User: Which surface of this ubiquitin-like domain-containing protein from Coccomyxa does the nanobody cover?

Target: MQASEDAGNKWVYVKVKRKKSTFFLHIDLTETILEVKAKLQDLIQKDPKEMKLFREGAELQDSLTLADSKVENGDTLALTFALLDEPNSFEEIDITPHDGVGEE

Starting nanobody: QVQLVESGGGLVQAGGSLRLSCAASGAISSLYLMTWFRQAPGKEREFVAAVLLRSGRTTYLPSVKGRFTISRDNAKNTVYLQMSSLKPEDTAVYYCGGATTDVFGEDSDNTYWGQGTQVTVSS

Predicted starting complex, target first:
Amino acid sequence: MQASEDAGNKWVYVKVKRKKSTFFLHIDLTETILEVKAKLQDLIQKDPKEMKLFREGAELQDSLTLADSKVENGDTLALTFALLDEPNSFEEIDITPHDGVGEE
Amino acid sequence: QVQLVESGGGLVQAGGSLRLSCAASGAISSLYLMTWFRQAPGKEREFVAAVLLRSGRTTYLPSVKGRFTISRDNAKNTVYLQMSSLKPEDTAVYYCGGATTDVFGEDSDNTYWGQGTQVTVSS
């Protein structure tokens, strides 16, 4: 085990994935899940109310920080959107890699 | 608007070292961070390291932490990736990237990529 250089700083790299889309966050762990959704909103142009984020299959709560949610450097979060025709329902998690991109 | 050009790739034996360079030009004042990603055949592009251009803070893929060091030379608008203790699994095309914000996508308009430089680590 070795001490991390970021032990006194909560600045981390986090990947957020949904289907074909991959987003990268270089972000402070003291930010809340809602704040993360707001940053994604700026990039994706989608309301945070229409988003869910997951760590290891568990939904992350808007009012908790990334640290409270046990997010660590290098983690991958799943992102799902509300369904267009059923806005109270959400997509199933799908974060499999896209085939063929690296073969071109 | 921003152009990124990588160099320094090549063939090296396991345990060896290489230094990659990425020269940035154009509207570089808009960049918030510069980053290295890599892509092996048949795999998705993988984050390796990033440096925040204002603060100098760095972040690394856990599997390369302690072996790779990202640094910058502001006078030359150049970022380096010093790679040491190289392993065959480090074999990939290494891409320099730049982003204008702390949240960016692989294909988003706030992100710029170089052409890539091949690193091959033989066993």
């Amino acid at each position: 085990m070795q001490a991390s250089e970021d032990a006194g700083n909560k600045w981390v790299y986090v990947k957020v994935k949904r289907k074909k889309s991959t987003f990268f966050l270089h972000i402070d762990l003291t930010e809340t899940i809602l704040e993360v959704k707001a940053k994604l909103q700026d990039l994706i142009q989608k309301d945070p109310k229409e988003m869910k984020l997951f760590r290891e299959g568990a939904e992350l709560q808007d009012s908790l920080t990334l640290a409270d949610s046990k997010v660590e450097n290098g983690d991958t979060l799943a992102l799902t959107f509300a369904l267009l025709d059923e806005p109270n329902s959400f997509e199933e998690i799908d974060i499999t890699p896209h085939d063929g991109v690296g073969e071109e | 608007q921003v152009q990124l050009v990588e160099s320094g790739g090549g063939l090296v034996q396991a345990g060896g070292s290489l230094r990659l360079s990425c020269a940035a030009s154009g509207a570089i004042s808009s960049l918030y961070l510069m980053t290295w990603f890599r892509q092996a055949p048949g795999k998705e592009r993988e984050f390796v390291a990033a440096v925040l251009l204002r603060s100098g803070r760095t972040t690394y893929l856990p599997s390369v932490k302690g072996r790779f060091t990202i640094s910058r030379d502001n006078a030359k608008n150049t970022v380096y990736l010093q790679m040491s203790s190289l392993k065959p699994e480090d074999t990939a095309v290494y891409y320099c990237g730049g982003a204008t914000t702390d949240v960016f996508g692989e294909d988003s308009d706030n992100t710029y990529w170089g052409q890539g430089t091949q690193v091959t680590v033989s066993s």

Model: It covers the target's strands around W11 and F24, nearby loops, and a helix bearing K39. Structures and binding changes here are all computed, with no measurement to confirm them. Numbering is sequential along each chain, not an antibody scheme. Each mutant is compared with the parent, the best design so far.

User: Binder R57, in CDR2, hydrogen-bonds to target N9 and rests on W11; V103, in CDR3, touches target L25 and K39. Hypothetically, would R57N with V103N make binding worse or better?

Model: Worse, by prediction, with no reliable pose. Asparagine may lack arginine's reach or be too polar beside target L25.

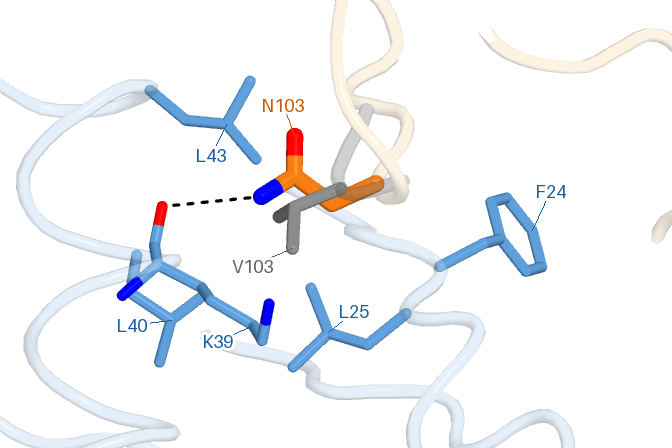
V103N near target L25 and K39, with the old side chain gray, the new one orange and target residues blue. These views use one predicted model apiece and draw its polar contacts as dashes; the text counts only contacts that most of the models share.

User: Binder D102 forms a salt bridge with target K39 and a backbone hydrogen bond with H26. F104 lies against target F24, their backbones also bonded. Would a D102L, F104P mutant beat the parent?

Model: Probably not; it is predicted to fall far short, and its placement is uncertain. Proline has no backbone NH, so it could disrupt the strand-like pairing.

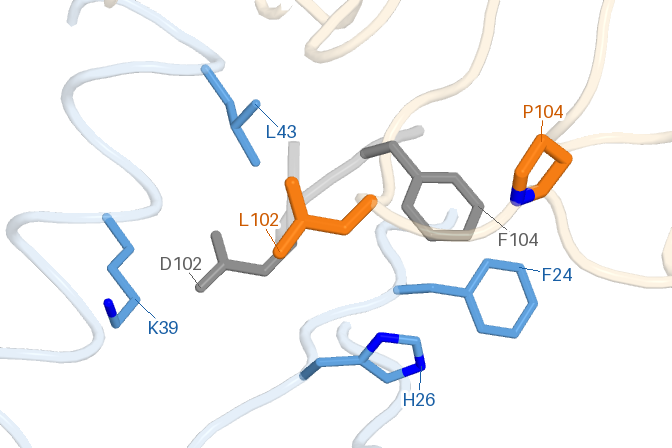
D102L and F104P with target F24, H26 and K39.

User: Binder L33, in CDR1, contacts target H26, while E106 bonds to the backbone of target T22 and touches F24. Should L33Y with E106R be avoided?

Model: Yes, predicted binding drops sharply. No dependable pose emerges, but tyrosine's bulk or the charge reversal could be responsible.

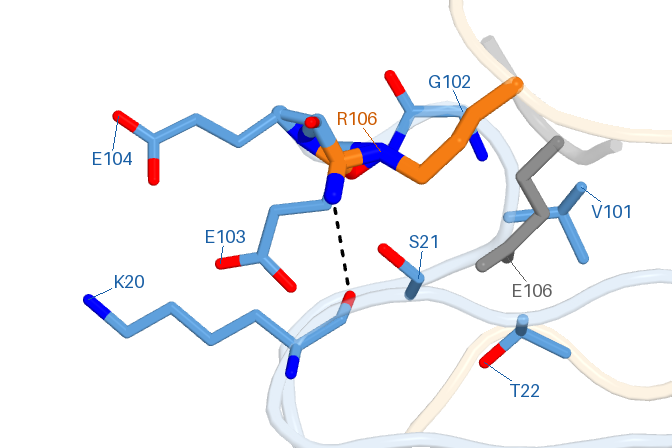
E106R near the target's K20, S21 and T22.

User: Binder L52 rests on target W11, and V103 on L25 and K39. Is the L52M, V103L mutant a poorer binder than the parent?

Model: Yes, it is expected to be poorer, with unresolved contacts. Both changes stay hydrophobic, so shape may matter: leucine is longer than valine and branches farther out.

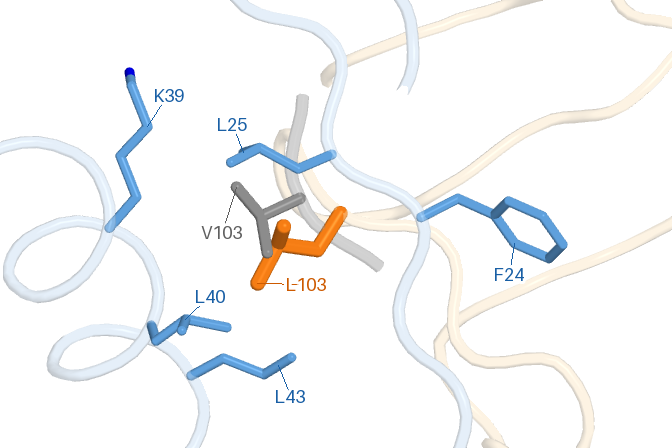
V103L near target L25, K39 and L43.

User: Binder T59 grazes target W11 and N73, and D102 pairs with target K39 near E31. Tell me whether T59S with D102R gains or loses affinity.

Model: It loses predicted affinity and has no clear pose. Arginine might suit target E31, but it would bring a long, positive side chain near K39.

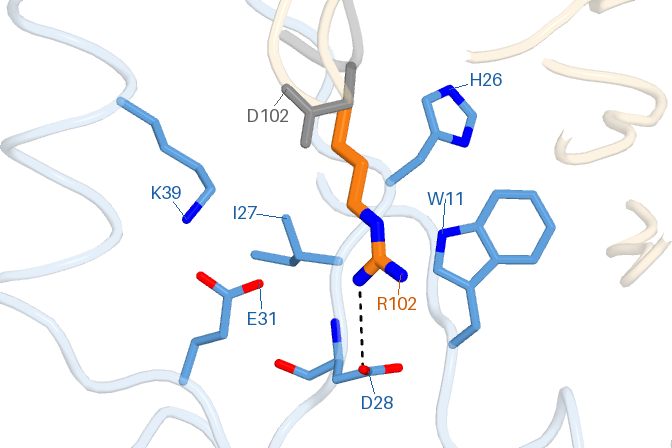
D102R with target H26, E31 and K39.

User: Binder Y32 has no lasting target contact, and T59 only skims the W11 strand. Briefly, how does Y32V with T59K change binding?

Model: It erodes computed binding, leaving the pose uncertain. The old contacts explain little; lysine may crowd the strand, or tyrosine may support CDR1.

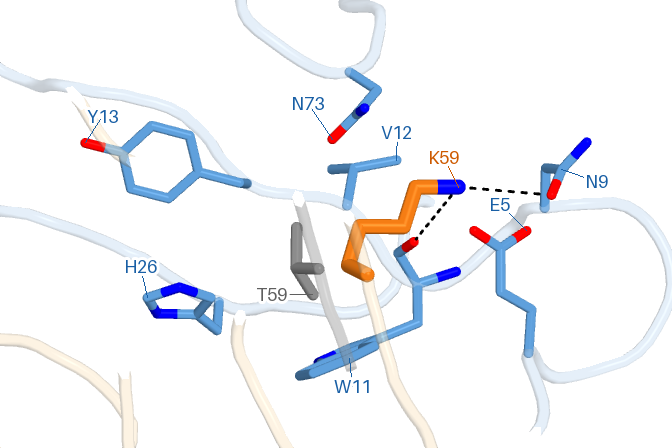
T59K near target W11, Y13 and N73.

User: Binder F104 and E106 both touch target F24, and bond to the backbones of F24 and T22 respectively. Would F104W with E106V make binding worse or better?

Model: Neither, in the prediction, so the parent stays. W104 keeps its hold on target F24 and adds packing and a hydrogen bond with H26. V106 still touches F24 but loses the T22 bond. Gain and loss may cancel.

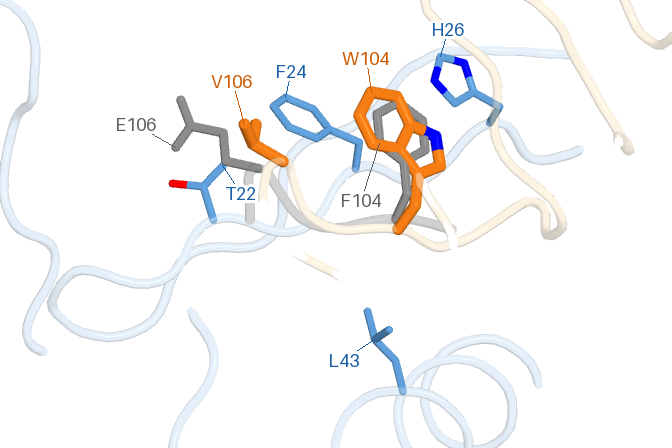
F104W and E106V with target T22, F24 and H26.

User: Binder L33 meets target H26, and V103 meets L25 and K39. Assuming L33F with V103I were built, would it beat the parent?

Model: Probably not; modelled binding is much weaker, with no trustworthy pose. Both side chains grow, perhaps beyond the space available.

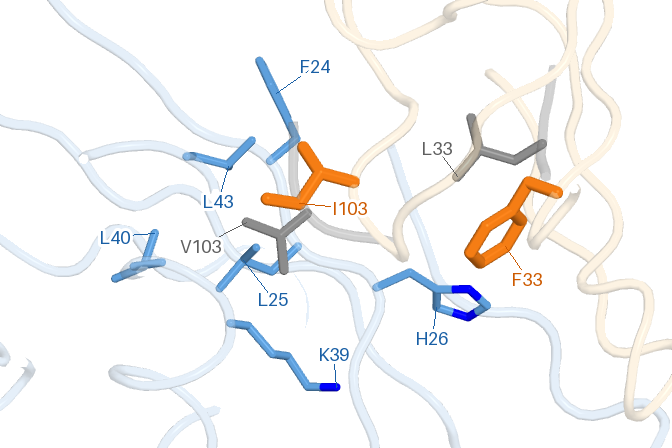
V103I and L33F with target L25, H26 and K39.

User: Binder E106 pairs with the backbone of target T22, and N110 brushes target L43. Should E106F with N110M be avoided?

Model: Yes, expected binding falls steeply, and the contacts cannot be established. Extra hydrophobic bulk may fit poorly here, though either mutation could be the cause.

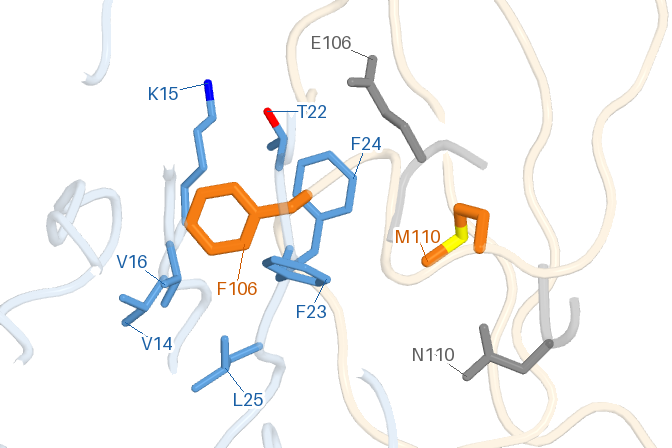
E106F and N110M, laid onto the parent's pose, near target T22, F23 and F24.

User: Again, binder L52 leans on target W11, and V103 on L25 and K39. Is the L52K, V103T mutant poorer than the parent?

Model: No, it is a better binder by prediction and becomes the parent. K52 still lies against W11, probably through its carbon chain. T103 keeps L25 but leaves K39; threonine retains valine's shape while adding a hydroxyl, which may suit a partly polar spot. Binder T59 gains a hydrogen bond to target N73. Binder D102 settles against target H26 and away from the like charge of E31, while binder F37 leaves target F24. Neither mutation can be credited alone.

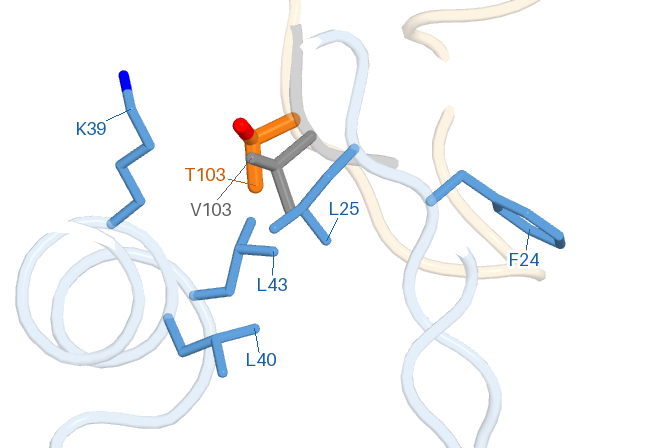
V103T near target L25, K39 and L43.

User: Binder T103 now touches target L25, and E106 lies along T22 and F24. Does T103D with E106A gain or lose affinity?

Model: It loses much of its predicted affinity, and no firm pose appears. A charge beside leucine is probably costly, and alanine offers F24 little surface.

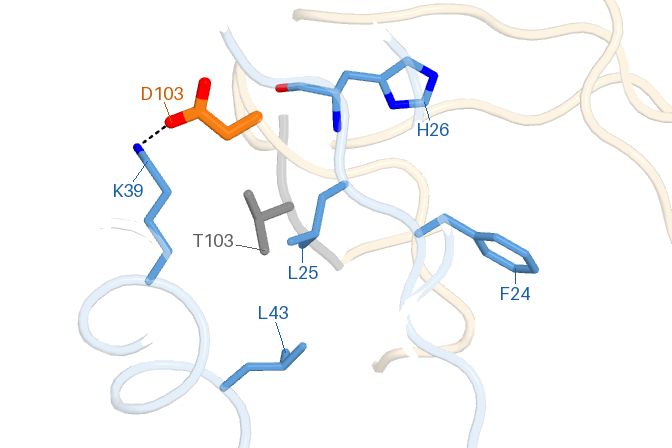
T103D near target F24, L25 and K39.

User: Binder F104 pairs with target F24, and G105 lightly touches T22 through F24 and L43. How does F104P with G105Y change binding?

Model: It badly erodes modelled binding, and the pose is unreliable. Proline again may break the backbone pairing, though tyrosine's role is not isolated.

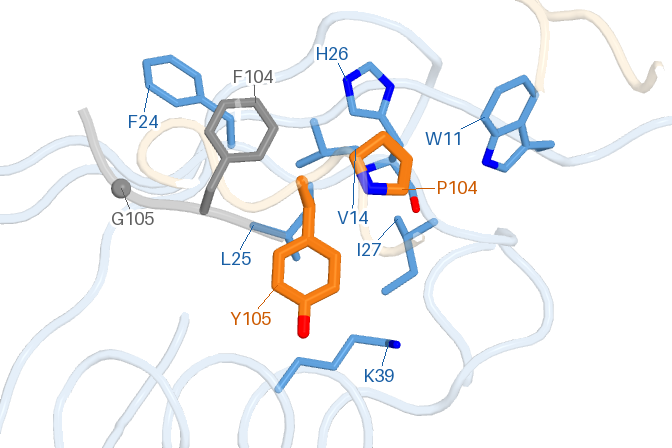
G105Y and F104P, laid onto the parent's pose, with target F24, L25 and H26.

User: Binder T103 contacts target L25, while G105 only skirts F23 and its neighbors. Would T103V with G105D make binding worse or better?

Model: Worse, as computed. V103 touches target F23, L25 and L43, D105 meets F23, and binder F37 regains target F24. However, binder E106 loses its backbone bond and packing with target T22, and D102 its packing with H26. A loosened CDR3 may outweigh the gains.

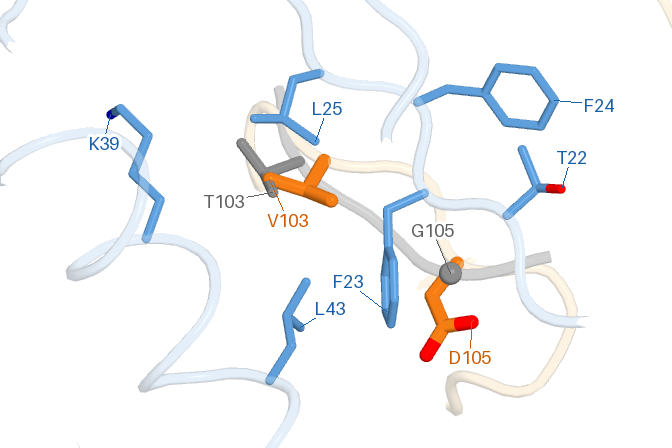
T103V and G105D with target T22, F23 and L25.

User: Binder V51 hardly reaches target W11. R57 lies on W11, bonds to N9 and, in this parent, forms a salt bridge with target D28. Would V51L with R57N beat the parent?

Model: Probably not; it is predicted to trail badly, without a settled pose. Short, neutral asparagine cannot supply that salt bridge, which may contribute.

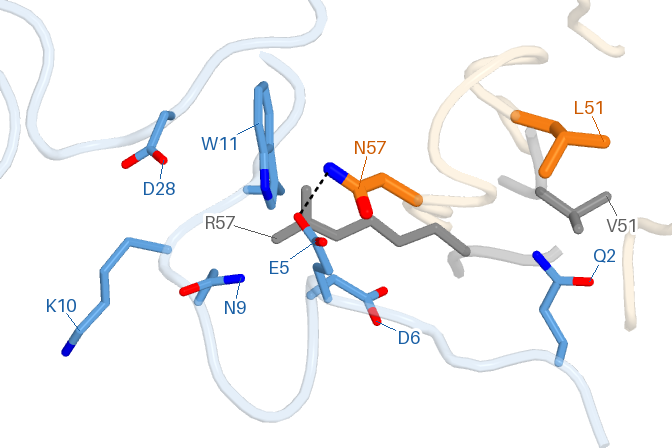
R57N and V51L with target N9, W11 and D28.

User: Binder L33 sits against target H26, and G105 passes close to F23. Should L33V with G105A be avoided?

Model: Yes, computed binding drops a long way, and the placement is unclear. Valine may be too short to reach H26; alanine's share is unknown.

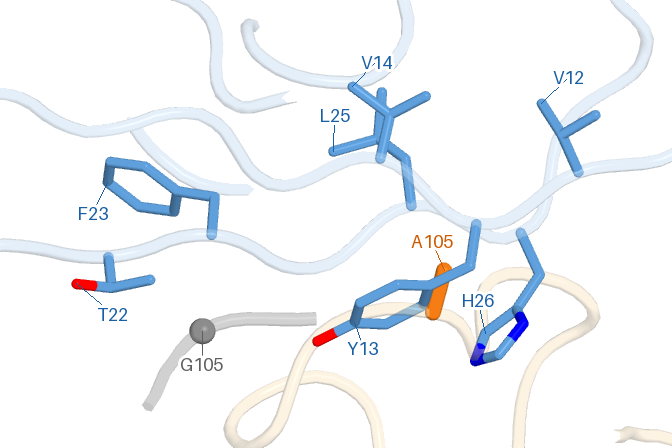
G105A, laid onto the parent's pose, near target T22 and F23.

User: Binder L33 and D102 both touch target H26, and D102 also pairs with K39. Is L33Q with D102S a poorer binder than the parent?

Model: Yes, predicted to be far poorer, with no convincing pose. Polar glutamine and small serine may cover the histidine ring less well.

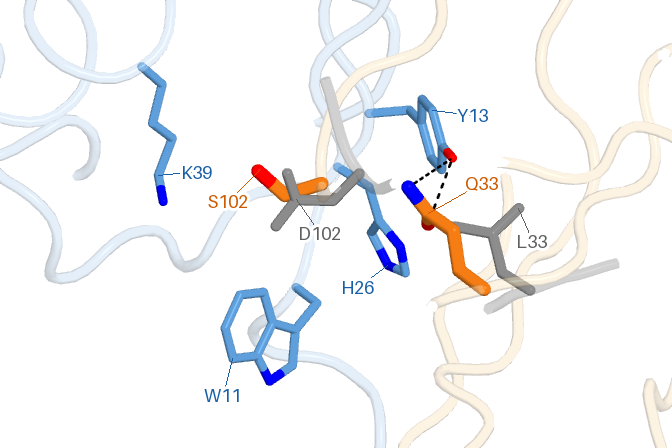
D102S and L33Q with target H26 and K39.

User: Binder L33 presses on target H26, which T35 just brushes. Tell me whether L33V with T35I gains or loses affinity.

Model: It loses heavily in the prediction, with contacts undetermined. Larger, smaller and polar replacements for L33 all accompany losses, suggesting that leucine fits closely, although none is tested alone.

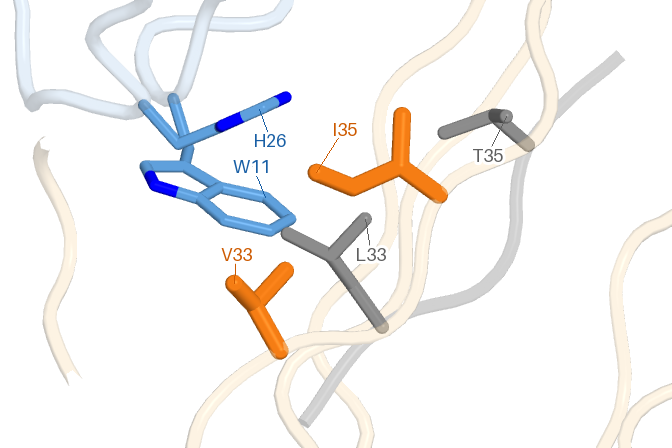
L33V and T35I with target W11 and H26.

User: Binder R57 engages target N9, W11 and D28, and T103 touches L25. How does R57H with T103Y change binding?

Model: It greatly erodes predicted binding, and the pose shifts. H57 touches and hydrogen-bonds to W11 but loses N9 and D28. Y103 reaches target L25, K39 and L43 and hydrogen-bonds to D42. Binder F37 trades target Y13 for F24, binder T59 swaps its bond from the W11 backbone to H26, and binder A50 leaves W11. Tyrosine may lever the nanobody out of place, or losing arginine may let it slip.

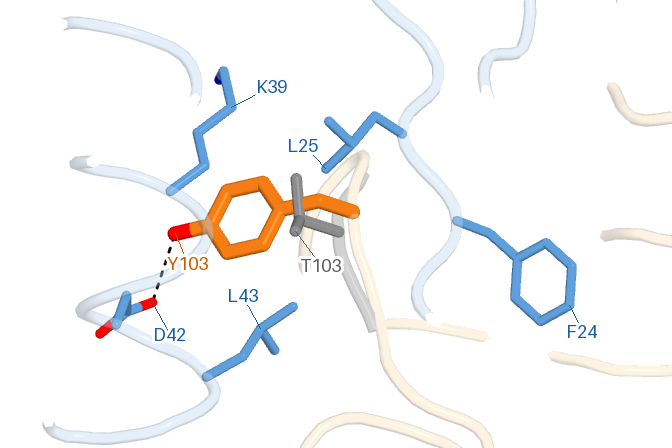
T103Y with target L25, K39, D42 and L43.

User: Binder D102 holds target H26 by backbone and packing, and forms the K39 salt bridge; G105 skims target F23. Would D102T with G105R make binding worse or better?

Model: Better, by prediction, so both carry forward. T102 keeps its contacts with H26 but gives up the salt bridge, R105 lies against F23, and binder P62 leaves target N73. Compact, branched threonine may fit H26 better than leucine, arginine or serine, while arginine's flexible stem may cover F23 with its charge exposed. Their separate effects are unknown.

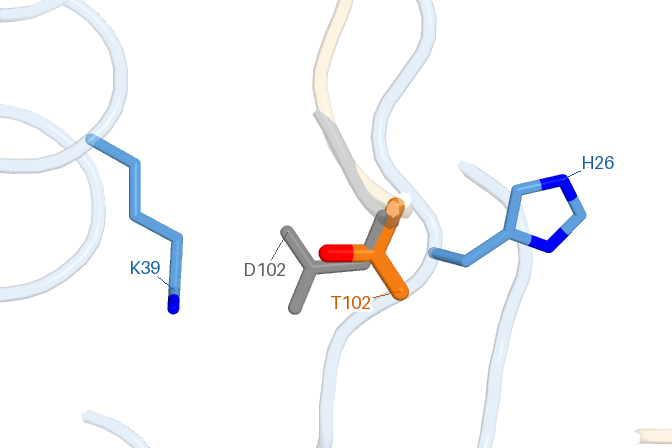
D102T with target H26 and K39.

User: Which design is best overall?

Model: The one carrying L52K, D102T, V103T and G105R. It is predicted to bind far better than the start, with moderate confidence in its interface.

Final nanobody: QVQLVESGGGLVQAGGSLRLSCAASGAISSLYLMTWFRQAPGKEREFVAAVKLRSGRTTYLPSVKGRFTISRDNAKNTVYLQMSSLKPEDTAVYYCGGATTTTFREDSDNTYWGQGTQVTVSS

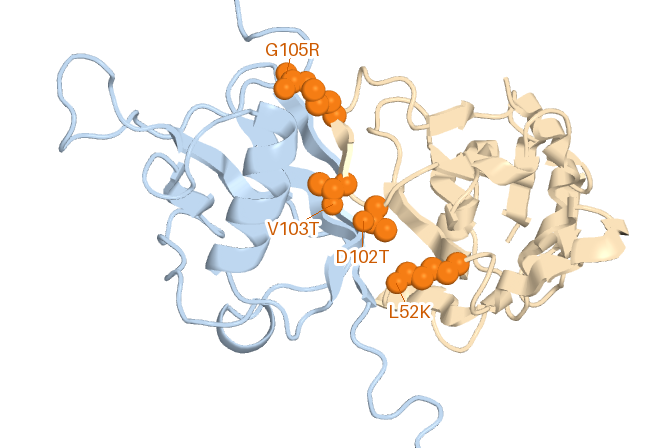
The whole final complex, target pale blue and binder pale orange, with side chains that differ from the start as orange spheres.

User: What does this target want from a binder?

Model: The predictions favor a CDR3 whose backbone pairs with the target's strand, joining binder 102, 104 and 106 to target H26, F24 and T22. They prefer threonine at 102 and 103, an aromatic at 104, arginine at 105 against target F23, and leucine at 33 against H26. Glutamate suits 106, though valine is tolerated alongside W104. The salt bridge to target K39 appears dispensable.

Around target W11, they favor the long, positive side chains of binder K52 and R57, with T59 hydrogen-bonding to the W11 backbone and N73. In the framework, binder F37 and F47 cover target Y13, and E44 pairs with target K15 and K17, though no mutant tests these.

Since mutations come in pairs, the cautions are inferences. The predictions disfavor proline at binder 104, larger or negative side chains at 103, replacing L33 and shortening R57. They also discourage chasing new contacts at the cost of the overall fit.